Antibody recognition of an XRE-family helix-turn-helix regulator

Small side chains and exposed backbone give an antibody little to grip. That is the problem posed by this site on a Sphaerotilaceae transcriptional regulator with an XRE-family helix-turn-helix domain, where two glycine-containing loops emerge from helices amid nonpolar and acidic residues.

Target: MTTRPQTPLKRGRPPGSTSFDPATAAAFGRVVRQARLEAGISQESLAYMAGVERSYFGRVERGQNQPTLYVILKVAAALGYEAGALVTLVEQAMVEDATSAE

Starting antibody Fv: VH: QITLKESGPTLVKPTQTLTLTCTFSGFSLSTIRVGLSWIRQPPGKALEWLASIFWNDYTFNNPSLKSRLTVTKDTSKNQVVLTMTNMDPVDTATYYCARTPERPGRGGGMDVWGQGTLVTVSS VL: DIQMTQSPSSLSTSVGDRVTITCRASQGFSNRLAWYQQKPGKAPKLLIYAASRLESGVASRFSGSGSGTDFTFTISSLQPEDVATYFCQQLGIEESTFGQGTKLEIK

Modelled complex:
């Protein structure tokens, strides 16, 4: 019982506030970085292609910011991914990370 | 069934602008995740990548030539156009267009090439 | 930028021999490396992609290996039709660099 998920959402959780999850942000950043390196493109050029501000994209790759859906869609398109396929890789990375922490 | 063909002038004078067209068939740059690249080869020398254009309209140019190169596409005509300014005799080469897959680690390599067109730059 | 150096620059050997050509990168990259065959007056033909994957329709005597900075192309048993110049290429979305080529001839 040492590690357990957060309790189910309760009525009254602030709508519209962006909950930041360090584990999700880290997994997303790692997956995107790997995909970018495999595609042979710099952070600056990928940010330019995706229409995302360069320093913000760097923070996303480092897990310091959690992207919005719109950012995920733009980054996936620039990398040549179906956005769902990119998100699937993130889910897999989160499962792997959770297993290692146990 | 996938083809590319380069067309344009074969003789250009120094300082003129070269315009080459790559006409392709059997695929579309707007509906598949590929790019199209321009490559040149001076007689008896190595291949040199010039520029690439991708399905999402972004282009990348060889940094050593970046100010001289413009690549555009017309998806309604299945054409990609290279414009290269200020031609010099050292630019004499065979110019190719080639298809560039979107994911080098997955699809990799330029799998379809045009036959190439020799462009001579001389007075 | 990444520079690609091929070795040897030319090679003359006999039908049936094993041929090995190497390509060395000035800095490491993933497996984004391709090998091409070019015959005189013709466009290059893709043989190997992703360092080791054989392109569809290419004879199985051709192979590639390597990662990082050192890559190898092999013809297991040289055939007369393999006389050509061979090029490596590092490629990605943002940039591409070719090796200078290796001219292969038969004794």
């Amino acid at each position: 019982m040492t590690t357990r998920p957060q309790t189910p959402l309760k009525r009254g959780r602030p709508p519209g506030s962006t909950s930041f999850d360090p584990a999700t942000a880290a997994a997303f950043g790692r997956v995107v970085r790997q995909a970018r390196l495999e595609a042979g493109i710099s952070q600056e050029s990928l940010a330019y292609m995706a229409g995302v501000e360069r320093s913000y994209f760097g923070r996303v790759e480092r897990g310091q910011n959690q992207p919005t859906l719109y950012v995920i869609l733009k980054v996936a398109a620039a990398l040549g991914y179906e956005a769902g396929a990119l998100v699937t890789l993130v889910e897999q990375a989160m499962v792997e990370d959770a297993t290692s922490a146990e | 069934q996938i083809t590319l063909k380069e067309s344009g002038p074969t003789l250009v004078k120094p300082t003129q602008t070269l315009t080459l067209t790559c006409t392709f068939s059997g695929f579309s740059l707007s509906t598949i995740r590929v790019g199209l690249s321009w490559i040149r080869q001076p007689p008896g020398k190595a291949l040199e990548w010039l520029a690439s254009i991708f399905w999402n309209d972004y282009t990348f140019n060889n940094p050593s030539l970046k100010s001289r190169l413009t690549v555009t596409k017309d998806t309604s005509k299945n054409q990609v156009v290279l414009t290269m300014t200020n031609m010099d005799p050292v630019d004499t080469a065979t110019y190719y267009c080639a298809r560039t897959p979107e994911r080098p680690g997955r699809g990799g390599g330029m799998d379809v090439w045009g036959q190439g067109t020799l462009v001579t730059v001389s007075s | 930028d990444i520079q690609m150096t091929q070795s040897p620059s030319s090679l003359s050997t006999s039908v049936g021999d094993r041929v090995t050509i190497t390509c060395r990168a000035s800095q490491g990259f993933s497996n984004r490396l391709a090998w091409y065959q070019q015959k005189p007056g013709k466009a290059p033909k893709l043989l190997i992609y992703a360092a080791s994957r054989l392109e569809s329709g290419v004879a199985s005597r051709f192979s590639g290996s390597g990662s990082g900075t050192d890559f190898t192309f092999t013809i297991s048993s040289l055939q007369p039709e393999d006389v050509a110049t061979y090029f490596c290429q590092q490629l990605g979305i943002e940039e591409s660099t070719f090796g200078q080529g290796t001219k292969l001839e038969i004794k």

All structures and outcomes here come from computation, not from laboratory measurement. Numbering is sequential along each chain.

Initially, light-chain R32, I93 and E94 engage the target from L37 to S45. Heavy-chain R33 and W55 meet target G80, while heavy-chain Y58 and F60 cover the helix bearing target M49. Each variant is compared with the parent sequence, the best design up to that point.

1. Heavy-chain R103F, in CDR-H3, is expected to reduce affinity. The arginine has no persistent target contact, and the variant cannot be placed reliably on the target, so contacts do not explain the loss.

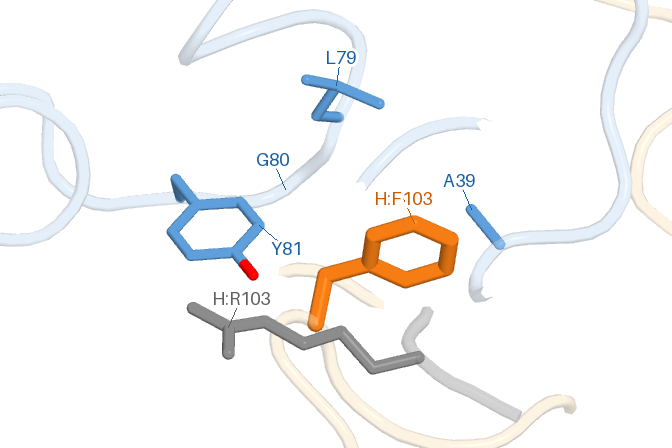
Heavy-chain R103F is overlaid on the parent pose near target A39, L79, G80 and Y81, with the old side chain gray, the new one orange and target residues blue. The close-ups each come from a single predicted structure, whose polar contacts are dashed; a bond that most other predictions lack is treated as absent in the text.

2. For light-chain I93V, in CDR-L3, the predicted effect is negative. Isoleucine lies against target A39 and I41 and forms a backbone hydrogen bond with A39, whereas the variant's binding mode is uncertain. Valine may be too short for this nonpolar patch.

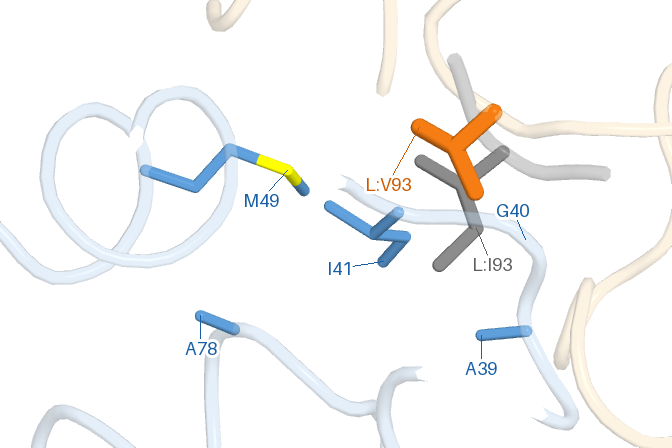
Light-chain I93V is shown with target A39, G40, I41, M49 and A78.

3. Light-chain R32A, in CDR-L1, lowers predicted affinity. The arginine runs along target E38, A39 and G40 and hydrogen-bonds to the L37 backbone. The variant has no dependable placement, plausibly because alanine can neither cover this surface nor donate a side-chain hydrogen bond to the helix end.

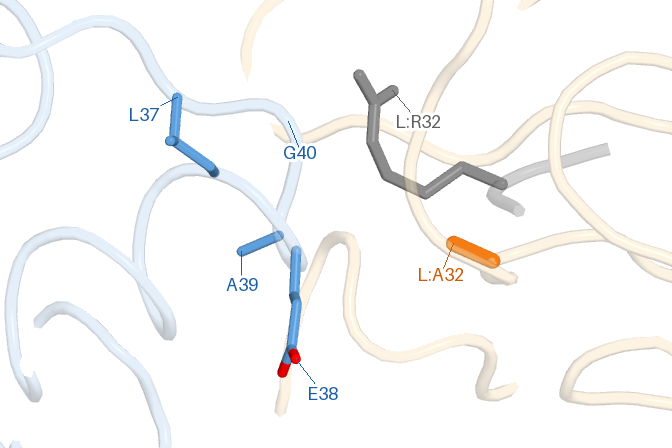
Light-chain R32A appears beside target L37 through G40.

4. Heavy-chain P104I, in CDR-H3, is expected to enhance affinity. Proline touches target A39, while isoleucine finds no lasting partner. Elsewhere, heavy-chain R33, F54 and R106 gain contacts with target A77, M49 and Y81, respectively, although target G80 loses its hydrogen bond from heavy-chain R33 and its contact with heavy-chain W55. Removing the proline ring may let the loop settle differently. This variant becomes the parent sequence.

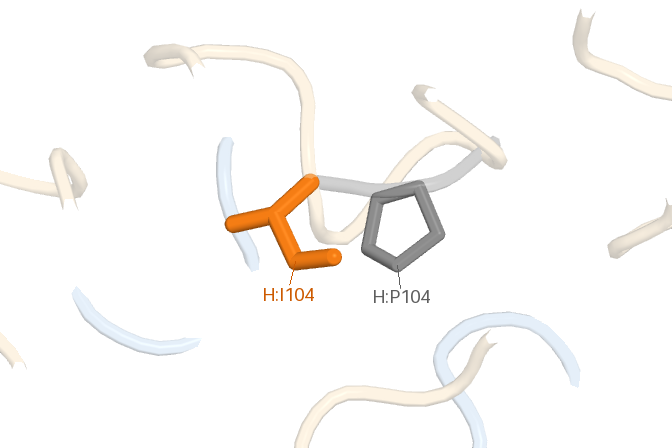
Heavy-chain P104I is shown with the earlier antibody overlaid on the new pose.

5. The predicted effect of light-chain I93Q is strongly negative. Isoleucine now contacts target A39, I41 and M49, with backbone hydrogen bonds to A39 and G40. No reliable complex emerges with glutamine, whose polar amide is probably costly to bury among these nonpolar groups.

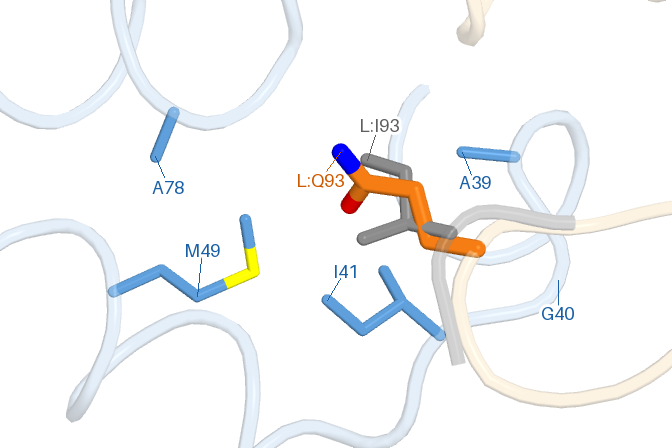
Light-chain I93Q is drawn among target A39, G40, I41, M49 and A78.

6. Together, heavy-chain E102F in CDR-H3 and light-chain I93M have a positive predicted effect. The glutamate only grazes target G80, whereas phenylalanine rests on target A39. Methionine keeps the backbone hydrogen bonds and target I41 contact, but not isoleucine's packing against A39 and M49. As the antibody shifts, heavy-chain I32 and I104 meet target G80 and Y81, respectively, and heavy-chain R33 bonds to the target L79 backbone. The contacts gained in variant 4 disappear. Neither mutation can be credited alone, and both enter the parent sequence.

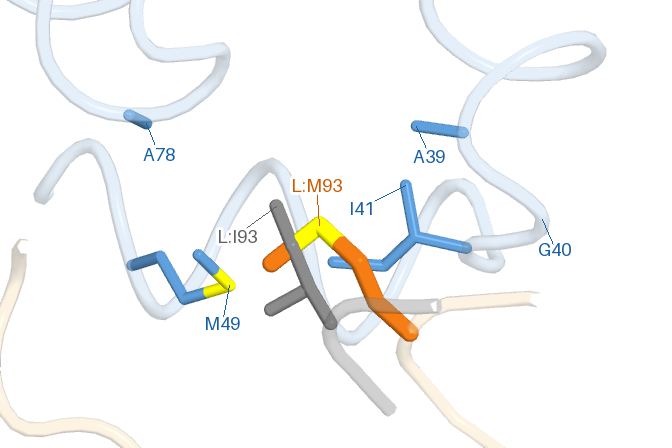
Light-chain I93M is shown near target A39, G40, I41, M49 and A78.

7. Combining heavy-chain F102G with light-chain M93I is expected to reduce affinity greatly. The parent residues contact target A39 and I41, respectively, while the variant's orientation is unresolved. Since isoleucine is accommodated in earlier parents, a loop loosened by glycine is a plausible cause, but the pair does not isolate it.

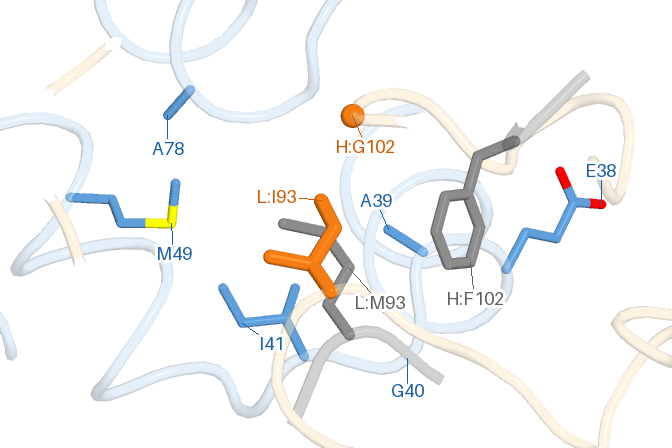
Light-chain M93I and heavy-chain F102G appear with target E38 through I41, M49 and A78.

8. Heavy-chain R33M, in CDR-H1, has a negative predicted effect. Methionine preserves the contact with target G80 but cannot reproduce arginine's hydrogen bond to the target L79 backbone. That missing bond probably accounts for the difference.

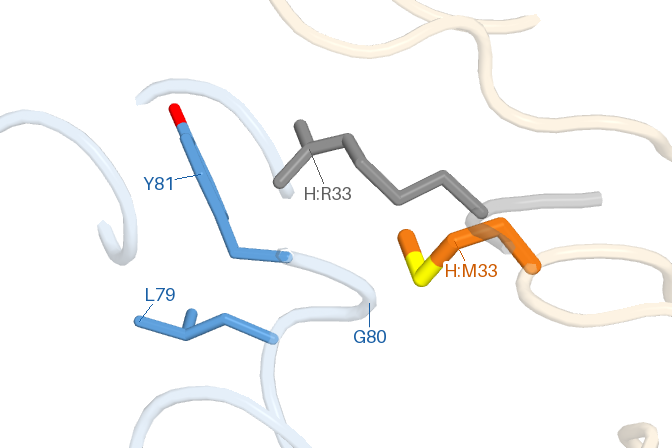
Heavy-chain R33M is drawn beside target L79, G80 and Y81.

9. A large reduction in affinity is expected from heavy-chain G105L in CDR-H3 with light-chain G92S in CDR-L3. The heavy-chain glycine skims target E38 and Y81, and the light-chain glycine skims target A39 and G40. The variant yields no trustworthy arrangement. Either added side chain could crowd the interface or distort its loop.

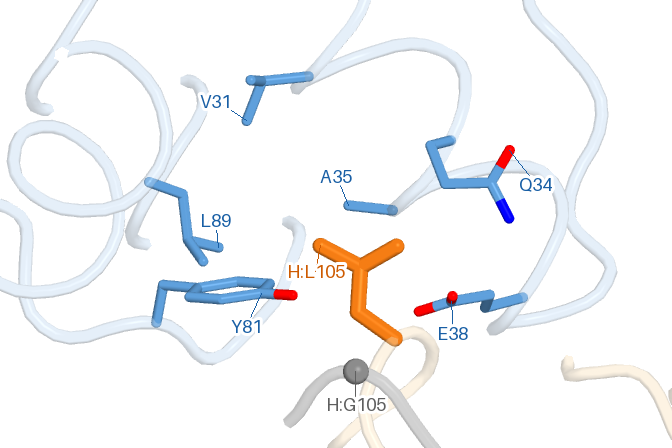
Heavy-chain G105L is overlaid on the parent pose near target V31, Q34, A35, E38, Y81 and L89.

10. Heavy-chain I32R, in CDR-H1, is expected to enhance affinity greatly. Isoleucine contacts target G80, and arginine retains that contact while extending to target E82. Its length and positive charge plausibly suit this acidic edge, although no salt bridge is modelled. The mutation joins the parent sequence.

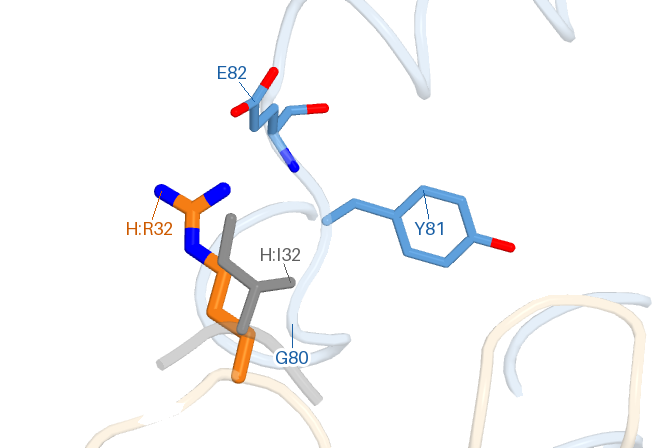
Heavy-chain I32R appears with target G80, Y81 and E82.

11. With light-chain G92L, predicted affinity falls steeply. Leucine presses against target G40, which glycine only brushes, and the antibody shifts. Heavy-chain F54 and N56 gain interactions with target M49, and heavy-chain Y58 with target S45. However, heavy-chain R32 leaves target G80 and E82, and heavy-chain R33 loses its bond to target L79. Bulk at one target loop seems to pull the antibody off the other.

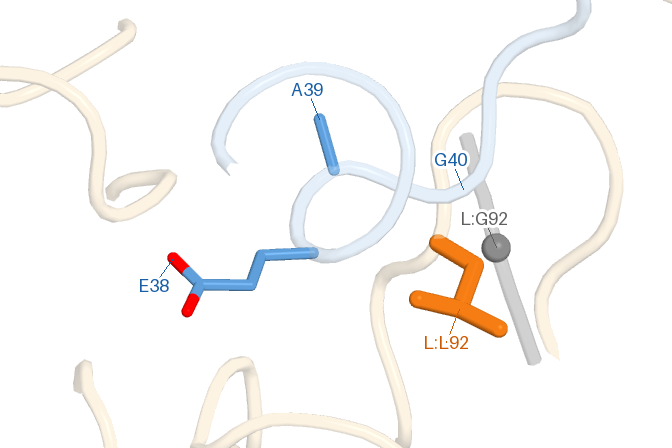
Light-chain G92L is shown beside target E38, A39 and G40.

12. For heavy-chain R33T, the predicted effect is strongly negative. Threonine loses the target L79 hydrogen bond and scarcely reaches G80. Heavy-chain R32 trades target E82 for A77, while light-chain R32 gains target A39. Alongside the methionine variant, this suggests that both reach and hydrogen bonding matter here.

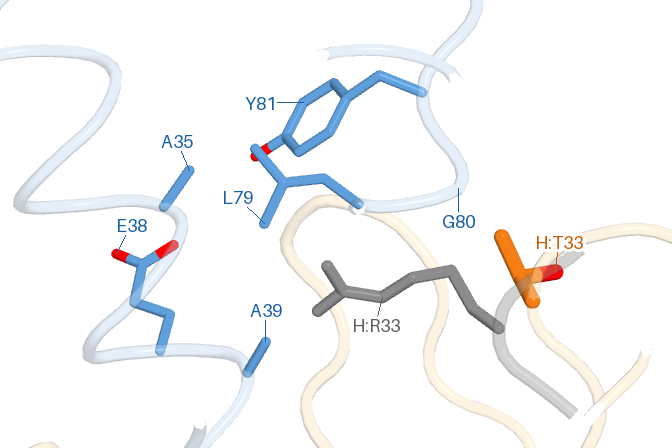
Heavy-chain R33T is drawn with target A35, E38, A39 and L79 through Y81.

13. Light-chain E94Q, in CDR-L3, is expected to reduce affinity. Both residues hydrogen-bond to the backbones of target G40 and S42 and the side chains of S42 and S45, though light-chain M93 loses a contact with target A39. A carboxylate may accept stronger hydrogen bonds than an amide, but the contacts alone do not settle the cause.

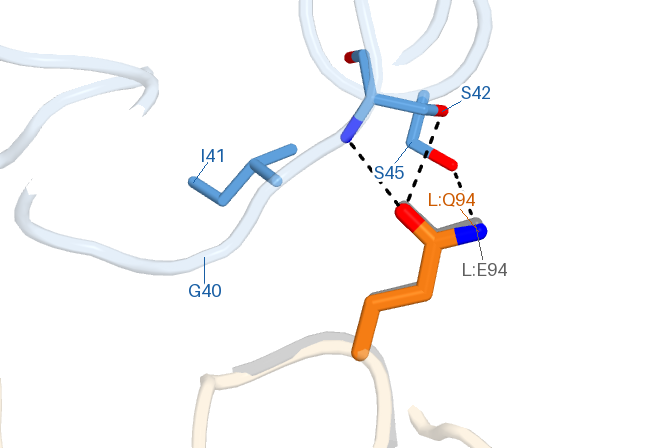
Light-chain E94Q appears near target G40, I41, S42 and S45.

14. Heavy-chain G105T has a large negative predicted effect. In the current parent sequence, the glycine backbone hydrogen-bonds to target E38. Threonine lacks this bond and makes only glancing contact with target E38 and Y81, perhaps because its branched side chain prevents close approach.

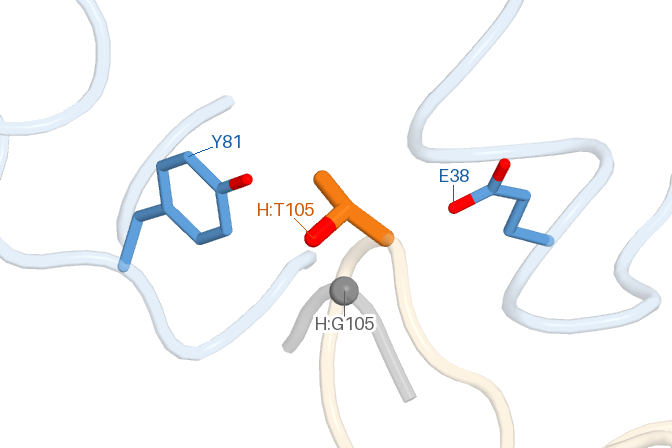
Heavy-chain G105T is shown with target E38 and Y81.

15. Affinity is expected to drop sharply with heavy-chain F102R. Phenylalanine now touches target A39 only lightly, and arginine makes no sustained contact. Heavy-chain I104 moves from target Y81 to A39, light-chain M93 loses its packing there, and heavy-chain R33 loses its bond to target L79. The ring may therefore act mainly by supporting its neighbors.

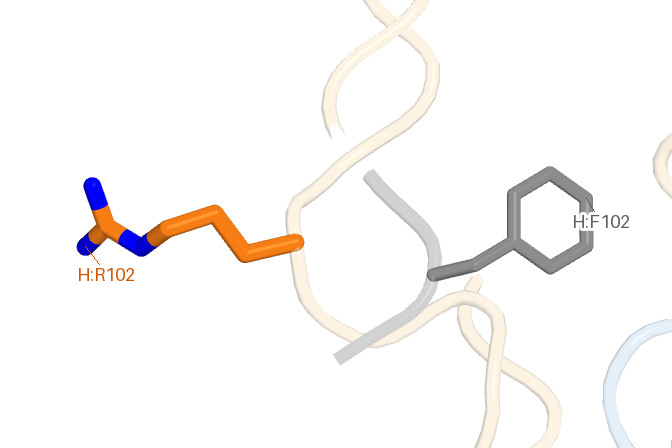
Heavy-chain F102R is drawn with the earlier antibody overlaid on the new pose.

16. Heavy-chain R32Y is expected to reduce affinity greatly. Arginine lies against target G80 and E82, whereas tyrosine merely brushes target Y81. A rigid, neutral ring apparently fits this edge less well than a flexible cation.

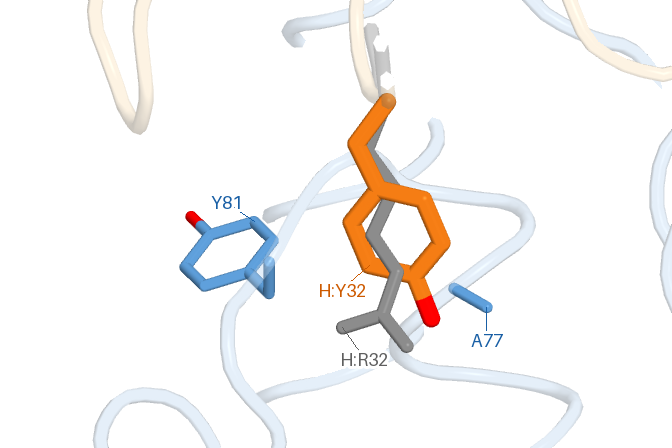
Heavy-chain R32Y appears near target A77 and Y81, with the earlier antibody overlaid on the new pose.

The best design overall is variant 10, carrying heavy-chain I32R, E102F and P104I with light-chain I93M. Its interface is confidently modelled, and its predicted affinity is far above that of the start.

Final antibody Fv: VH: QITLKESGPTLVKPTQTLTLTCTFSGFSLSTRRVGLSWIRQPPGKALEWLASIFWNDYTFNNPSLKSRLTVTKDTSKNQVVLTMTNMDPVDTATYYCARTPFRIGRGGGMDVWGQGTLVTVSS VL: DIQMTQSPSSLSTSVGDRVTITCRASQGFSNRLAWYQQKPGKAPKLLIYAASRLESGVASRFSGSGSGTDFTFTISSLQPEDVATYFCQQLGMEESTFGQGTKLEIK

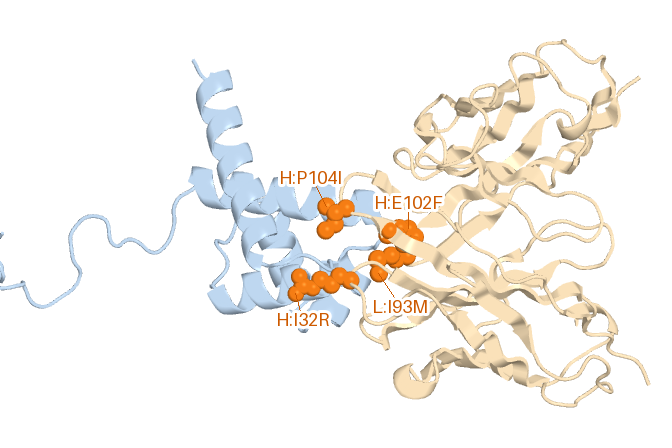
The final complex shows the target in pale blue and the antibody in pale orange, with side chains that differ from the start as orange spheres.

The predictions favor an antibody that hydrogen-bonds to exposed backbone around both target loops. Near target G40, they favor arginine at light-chain 32 for the L37 backbone, a nonpolar side chain larger than valine at light-chain 93 for I41, and glutamate at light-chain 94 for S42 and S45. Near target G80, they favor arginines at heavy-chain 32 and 33, reaching target E82 and the L79 backbone, respectively.

Nonpolar heavy-chain F102 and I104 appear to support this arrangement. Aromatic heavy-chain W55, Y58 and F60 also line the interface, though no variant tests them. The predictions disfavor replacing the glycines at heavy-chain 105 and light-chain 92, shortening the contacting arginines, exchanging heavy-chain R32 or R103 for an aromatic residue, neutralizing light-chain E94, or placing polar side chains at light-chain 93 and heavy-chain 102.